Mutating a nanobody against LivG

The target is LivG, the probable ATP-binding protein of a branched-chain amino acid transporter. The site combines a largely hydrophobic helical surface with neighbouring loops, including the C-terminal tail.

Target sequence: MSADETTAQSVDDPDADIEREGERILSVEGVGKRFSGLQALDDVDMTVNRGEIIGLIGPNGAGKTTLFNCISGAFPPTSGTVRLDGEVISGLPAHKVARAGLARTFQITRPLEELTVVENAMVGAHIHTRRRSEAREIAMENLEFVGLADKADEEAGELTVGAQKRLELARAVSTRPEILLLDEIMAGLTPSESKQMLDLFRQLRERGTSLLIIEHDMKAIMNISDYVKVLDQGKGIAFGAPETVVEDDRVIEAYIGGFDVDA

Starting nanobody: QLQLVESGGGLVQAGGSLRLSCTASGSTDDAGWFRQGPGKEREFVAVILAISGSAYYVDSVKGRFTISRDNAKNTLYLQMNSLKSEDTAVYYCAAARWTAGTSTNYWGKGTRVTVSS

Here is the predicted structure of the unmutated complex.
């Protein structure tokens, strides 16, 4: 028995046959990740087109943060490939990933709290320039975008939580990314502050920036996202418009099953 | 450290009704009820999921049980009608709280429901 099974394909490709507009800019191709025998990601596929907002959701232990880390260069995938504008970025360190056009928001840590607001945003701008005056110009433009230009010379540690989150966004946007990975940047915000942050996301999309978002607030992520990718136990199980995904029995079953994970 | 406290369990005759309550010490994202019958594994009964805002039920209780929540009181309810002996179980309140792209699950200690024939 030596039959060639060249027609065998993935039985369950939730991204297939969805017509989407725009140029593809990010491609996650069969990405796997193992940690000492734990398969954290298993053959994950995902694409992002220019100007799309993609929500990444899934129950506890689904692999969402692991996927962000593989894409952004915090650590390499064990298998598979990530491409940005057709070029392989998987395996590159985070600073080279940022230079290639993919940025990720990070918390303002204690050392950065002692820098001024504009100095924090300049950290992002320095990915493309060593000239302080040029970096400051870029940073100030993005501080104006997020509504922090009037606080440019204040210490970052003196900002409210909401203002710190806007500064984190300004720093990431100062790298001039084609795609921005947003990891719980709305955590701790009031409803009014959340509305303002979502409005900034819409403005970024209108400018042609793609967003890939993990958020705690499920109403917000389902409202802002053009499409949602659902992970469960390290595998992609659904992809589609938010209203379609919430009706998918596999998604519902994954979230119900998430209660049985007693860690 | 979310705390969940169930109440409303008891002994009831088949065909009867009970209303279970679960009071949480803070807000929750997903919230639901599970049960464990004698000698059986814990099974899903009903849940309200944050992703949709909708209620979902195991087939065996559809049309008989209704889950609801009062967010002002941080309280989850399970109205159980037309009870059957097969519904005899310890009923557990469960909730999930989402942080950093992941969730933490919390469980109550359970409330016993016994349906006599």
């Amino acid at each position: 028995m030596s039959a060639d099974e060249t027609t065998a394909q993935s039985v369950d490709d939730p991204d297939a046959d969805i017509e989407r507009e725009g140029e593809r800019i990010l491609s996650v191709e069969g990405v796997g990740k193992r940690f000492s025998g734990l398969q954290a990601l298993d053959d994950v596929d995902m694409t992002v087109n220019r100007g799309e907002i993609i929500g990444l959701i899934g129950p506890n232990g689904a692999g969402k943060t692991t996927l962000f880390n593989c894409i952004s260069g915090a650590f390499p995938p064990t298998s598979g490939t990530v491409r940005l504008d057709g070029e392989v970025i998987s395996g590159l360190p985070a600073h080279k990933v940022a230079r290639a056009g993919l940025a990720r928001t990070f918390q303002i840590t204690r050392p950065l709290e002692e820098l001024t607001v504009v100095e924090n945003a300049m950290v992002g701008a320095h990915i493309h320039t060593r000239r302080r005056s040029e970096a400051r110009e870029i940073a100030m433009e993005n501080l104006e975008f997020v509504g922090l230009a009037d606080k440019a010379d204040e210490e970052a540690g003196e900002l409210t939580v909401g203002a710190q989150k806007r500064l984190e966004l300004a720093r990431a946007v100062s790298t001039r990314p084609e795609i921005l990975l947003l990891d719980e940047i709305m955590a701790g915000l009031t409803p009014s502050e959340s509305k303002q942050m979502l409005d900034l996301f819409r403005q970024l999309r209108e400018r042609g920036t793609s967003l890939l978002i993990i958020e705690h607030d499920m109403k917000a992520i389902m409202n802002i996202s053009d499409y949602v990718k659902v992970l469960d136990q390290g595998k992609g199980i659904a992809f589609g418009a938010p209203e379609t995904v919430v009706e998918d029995d596999r998604v519902i079953e994954a979230y119900i099953g998430g209660f049985d994970v007693d860690a | 450290q979310l705390q969940l406290v169930e109440s409303g369990g008891g002994l009831v005759q088949a065909g009867g009704s009970l209303r279970l309550s679960c009071t949480a010490s803070g807000s929750t994202d997903d919230a639901g009820w599970f049960r464990q019958g004698p000698g059986k594994e814990r099974e899903f009964v009903a849940v309200i999921l944050a992703i949709s805002g909708s209620a979902y039920y195991v087939d065996s209780v559809k049309g008989r049980f209704t889950i609801s929540r009062d967010n002002a009181k941080n309280t989850l309810y399970l109205q159980m009608n037309s009870l059957k002996s097969e519904d005899t179980a310890v009923y557990y309140c469960a909730a999930a709280r989402w942080t950093a792209g992941t969730s933490t699950n919390y469980w109550g200690k359970g409330t016993r429901v016994t349906v006599s024939s």

Residues are numbered sequentially along each chain, without an antibody numbering scheme. Every structure and change in binding described here is a computer prediction, not a measurement.

The target's helices present Met218, Val246, Ile252, Tyr255 and Ile256, and its loops add Asn60, Glu184, His216 and Phe259. Each candidate mutates the incumbent, the best nanobody so far, and is compared with it.

1. The first candidate makes A50I and I51D. Binder Ala50 rests on target Met218, while binder Ile51 lies among the target's Ile57, Met222, Val246 and Tyr255. Predicted affinity falls sharply, and no reliable bound arrangement emerges. Burying a carboxylate among nonpolar groups is probably costly, although added bulk at position 50 may contribute.

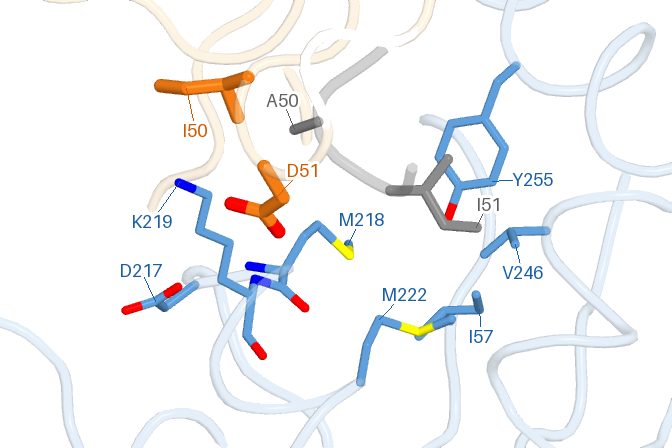
A50I and I51D near target Met218, Met222 and Tyr255, with old side chains gray, new ones orange and target residues blue. Each close-up shows one of several predicted models, with close polar atoms joined by dashes; the description keeps to bonds found in a majority of the models.

2. Next come D30W and A31D. Binder Asp30 lies against target Phe259, which binder Ala31 only grazes. The candidate ranks far worse and cannot be placed with confidence. Tryptophan may be too large here, or the relocated charge unwelcome.

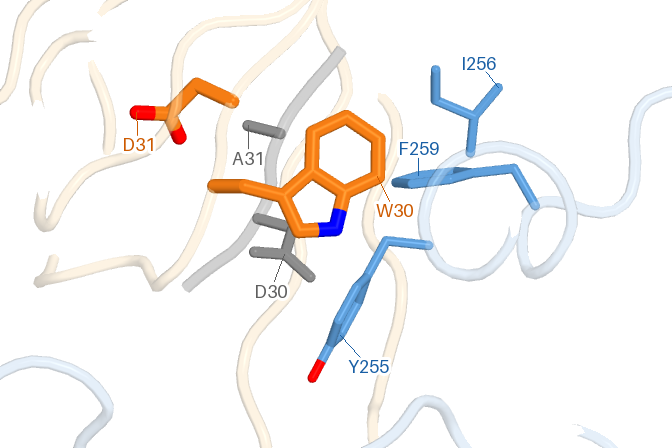
D30W and A31D beside target Tyr255, Ile256 and Phe259.

3. I51V shortens the binder side chain in the hydrophobic cluster, and N105I replaces an asparagine that touches target Phe259 and hydrogen-bonds to the backbone of target Gly258. The prediction is essentially level, so the incumbent stays. Binder Val51 now meets target Met218, while binder Ile105 keeps the ring contact without the hydrogen bond. Nonpolar replacements seem tolerable at both positions, unless opposing effects cancel.

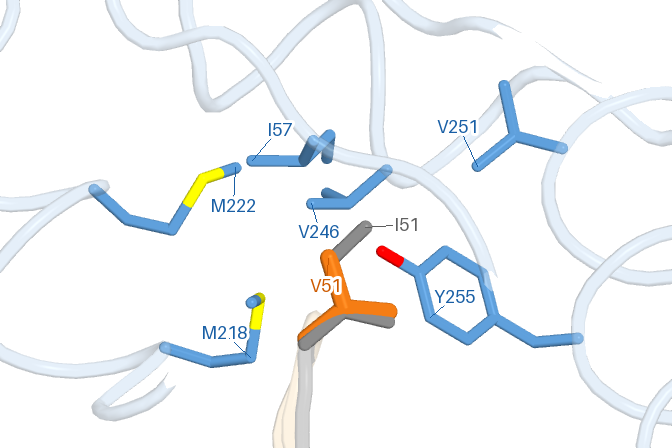
I51V among target Ile57, Met218, Met222, Val246 and Tyr255.

4. S52D alters a serine lying against target Val246, and A100R an alanine whose backbone hydrogen-bonds to target Glu184. This pair comes out far behind in the prediction, with no dependable placement. Charge beside a valine may be unfavorable, or the long arginine may not fit despite the nearby acid.

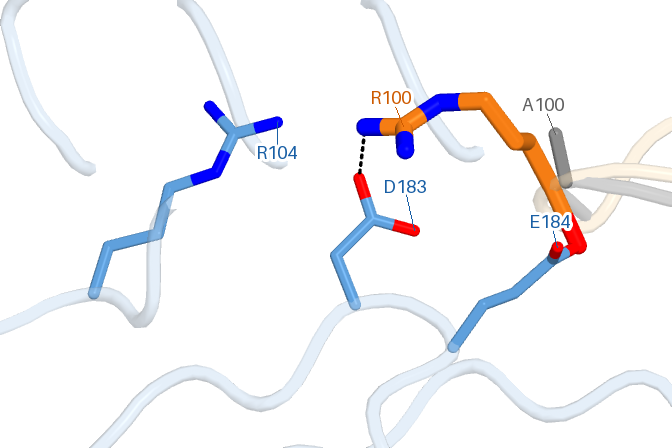
A100R with target Arg104, Asp183 and Glu184.

5. Here I51D, in the hydrophobic cluster, accompanies G101W, at a glycine whose backbone bonds to target Glu184. A much weaker binder is expected, and its position is uncertain. Both candidates with binder Asp51 fare poorly, which suggests a penalty for buried charge, though losing glycine's flexibility could also matter.

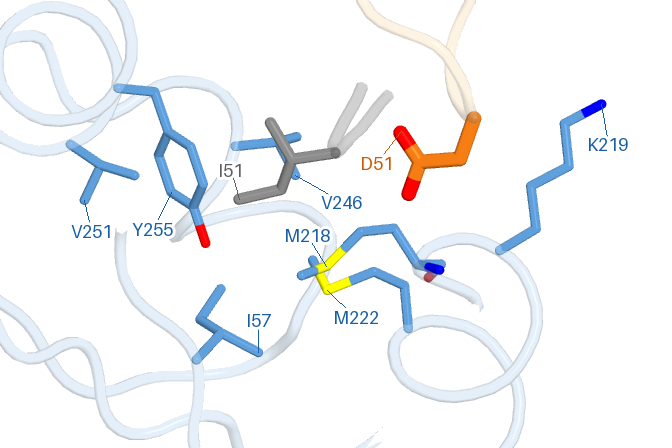
I51D amid target Ile57, Met222, Val246 and Tyr255.

6. L49I is paired with S103F. Binder Leu49 touches target Ile252 and Tyr255, and binder Ser103 sits against target Asn60, bonding to it through the serine's backbone. Predicted affinity drops steeply, leaving no trustworthy complex. The phenyl ring may crowd a polar contact, or isoleucine's branching may fit the helix poorly.

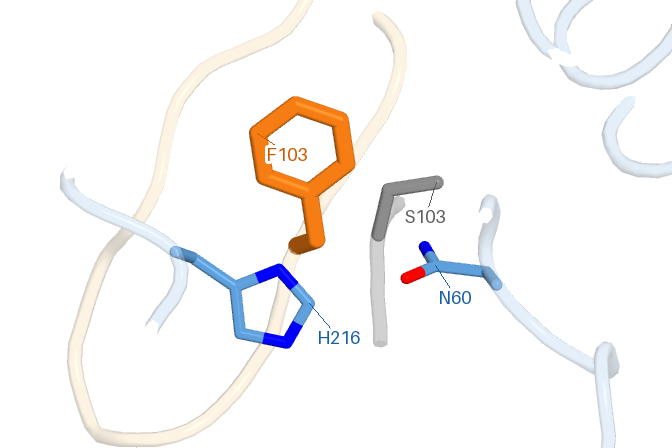
S103F next to target Asn60 and His216.

7. L49I now comes with G101A, changing the leucine on target Ile252 and Tyr255 and the glycine bonded to target Glu184. The candidate ranks far worse, again without a convincing placement. Both mutations are conservative, so precise shape or backbone geometry probably matters at one or both positions.

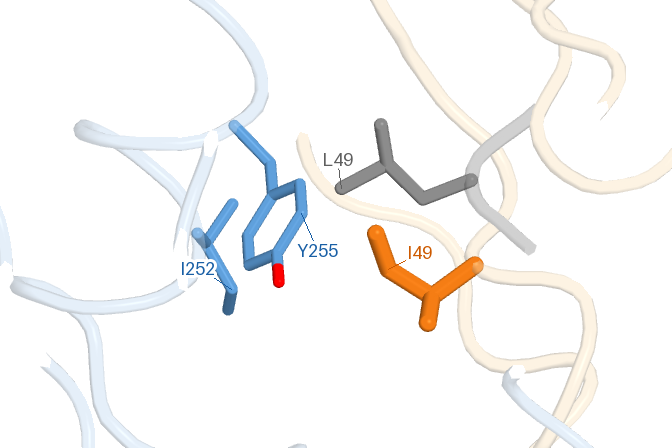
L49I against target Ile252 and Tyr255.

8. W98F and T99S change neighbours in the nanobody's third binding loop. The tryptophan contacts target Pro59 and His216, while the threonine brushes target Glu184. Predicted affinity rises, making this the incumbent. Binder Phe98 lies on target His216 and Met218, binder Ser99 skims that histidine, and binder Ile51 trades target Ile57 for Met218. The smaller ring may settle more comfortably, but its effect cannot be separated from the serine's.

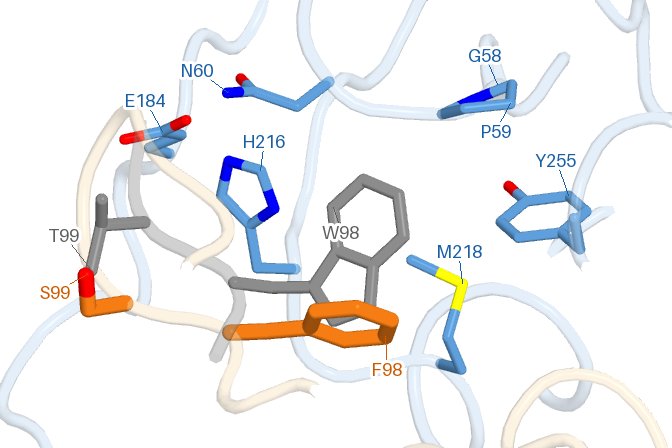
W98F and T99S near target Pro59, Glu184, His216 and Met218.

9. A96R replaces an alanine touching target Phe259, and A100S one that now only grazes target Glu184, Ala187 and His216. The candidate comes out ahead in the prediction, and both mutations carry forward. Binder Arg96 keeps the phenylalanine contact and hydrogen-bonds to the backbone of target Tyr255. Binder Ser100 makes little contact, and binder Phe98 leaves target Met218. Arginine plausibly helps by offering both a nonpolar stem and a hydrogen-bonding tip.

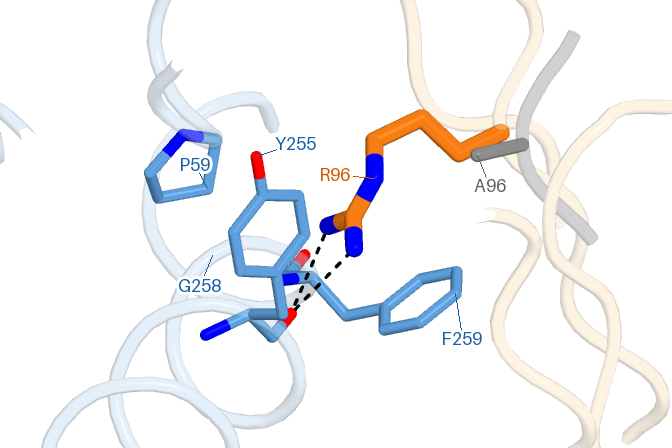
A96R alongside target Tyr255, Gly258 and Phe259.

10. S100P and N105D follow. Binder Ser100 scarcely reaches target Glu184 and His216, while binder Asn105 bonds to the target backbone at Gly258 and Phe259 and touches target Phe259 and Asp262. This candidate ranks better and becomes the incumbent. Binder Pro100 rests on target Ala187 and His216, and binder Asp105 keeps target Phe259 while bonding to the backbone of target Asp260. Binder Phe34 gains target Val261 and binder Phe98 regains target Met218, though binder Val47 loses target Phe259. Proline may steady the loop while aspartate helps reposition the target's tail.

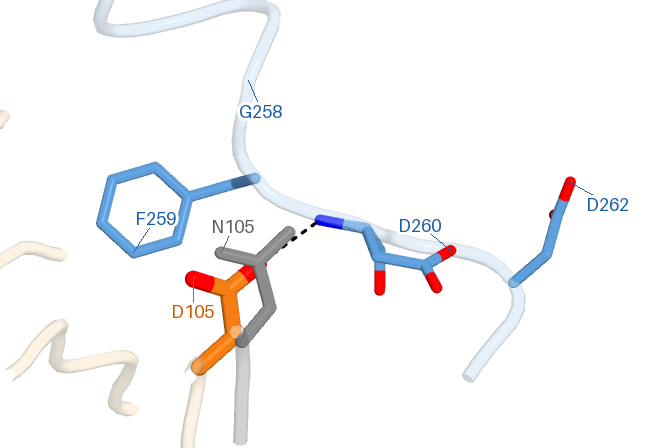
N105D beside target Gly258, Phe259, Asp260 and Asp262.

11. R96N replaces the arginine engaging target Tyr255 and Phe259, and F98W enlarges the ring on target His216 and Met218. Predicted affinity falls a long way. Binder Trp98 adds target Tyr255, but binder Asn96 hardly reaches target Phe259. Binder Ser52 and Tyr56 lose their links to target Val246, and binder Pro100 leaves target His216. A shorter reach and a bulkier ring may together unsettle the wider interface.

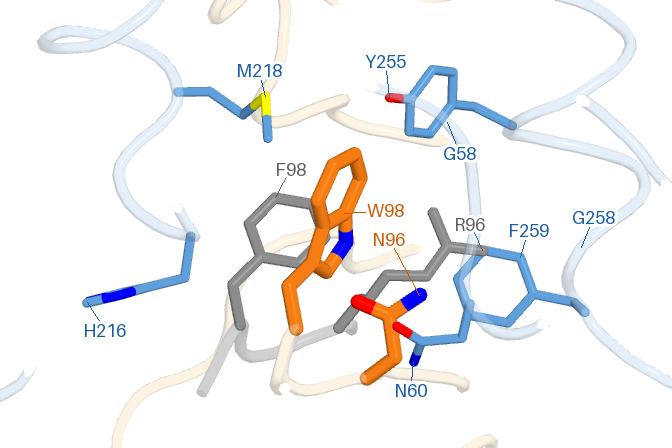
R96N and F98W with target His216, Met218, Tyr255 and Phe259.

12. L49F changes the leucine on target Ile252 and Tyr255, and D105T the aspartate engaging target Phe259 and Asp260. The result is expected to be a much weaker binder. Binder Phe49 adds target Ile256, and binder Thr105 hydrogen-bonds to target Asp262 instead of Asp260. However, binder Phe34, Ala50 and Pro100 lose target Val261, Met218 and His216, respectively. Local gains apparently cost fit elsewhere.

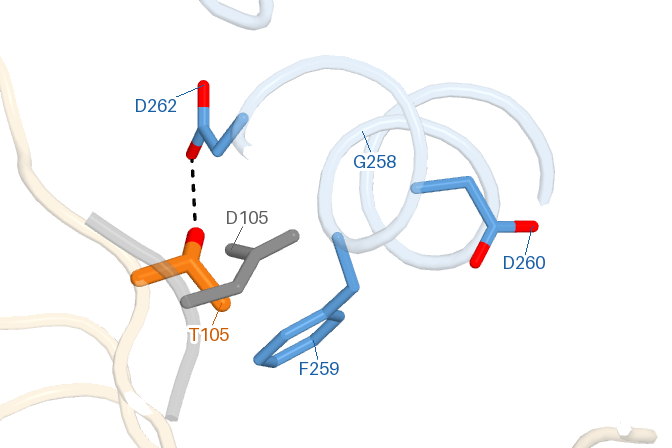
D105T near target Phe259, Asp260 and Asp262.

13. D30F is combined with Y56V. Binder Asp30 now lightly touches target Tyr255 and Phe259, while binder Tyr56 leans on target Ile252 and bonds to the backbone of target Val246. The candidate ranks far worse, with its binding orientation unresolved. Valine lacks tyrosine's reach and hydroxyl, and an aromatic residue at position 30 may again be a poor fit.

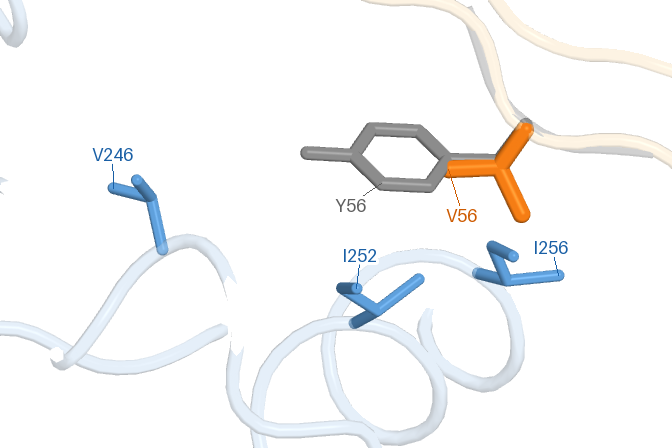
Y56V by target Val246, Ile252 and Ile256.

14. S52L enlarges the serine on target Val246, and P100Q replaces the proline on target Ala187 and His216. In the prediction, the pair comes out far behind. Binder Leu52 adds target Ile252, but binder Gln100 finds no stable partner. Binder Leu49, Ala50 and Ile51 lose target Ile252, Met218 and Val246, respectively. Leucine may displace its neighbours while the loop loses proline's support.

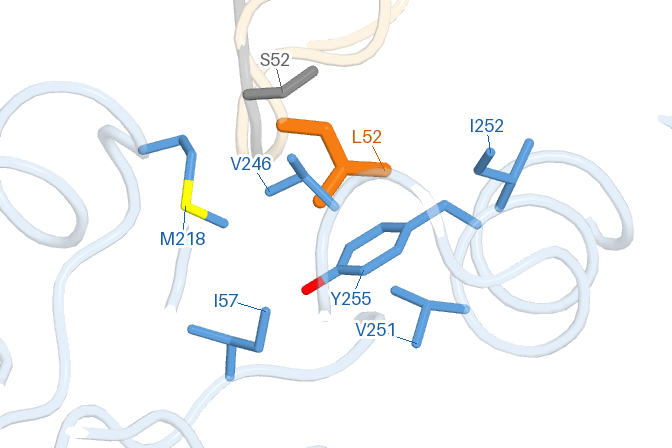
S52L among target Met218, Val246, Ile252 and Tyr255.

The best design is candidate 10, which ranks far better than the start and carries A96R, W98F, T99S, A100P and N105D.

Final sequence: QLQLVESGGGLVQAGGSLRLSCTASGSTDDAGWFRQGPGKEREFVAVILAISGSAYYVDSVKGRFTISRDNAKNTLYLQMNSLKSEDTAVYYCAARRFSPGTSTDYWGKGTRVTVSS

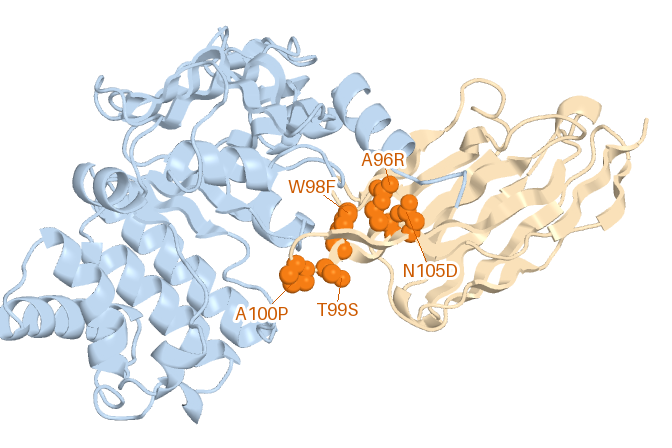
The final complex, with the target pale blue, the binder pale orange and side chains that differ from the start as orange spheres.

On the target's helices, the predictions favor closely fitted nonpolar side chains: binder Leu49, Ala50 and Ile51, flanked by a small Ser52 and a hydrogen-bonding Tyr56. Near target His216, they favor binder Phe98 and Pro100, with binder Gly101 retained for its backbone bond to target Glu184, and binder Thr102 and Ser103 bonding to target Asn60. Toward the target's tail, binder Phe34 and Trp107 supply aromatic surfaces, while binder Arg96 and Asp105 touch target Phe259 and bond to nearby target backbone.

The predictions disfavor candidates with aspartate at binder positions 51 or 52, aromatics at 30, extra bulk at 52, 101 or 103, or isoleucine or phenylalanine at 49. Because every mutation comes with a partner, these single-position preferences remain inferences. Across the site, the favored designs add contacts while leaving most existing ones in place.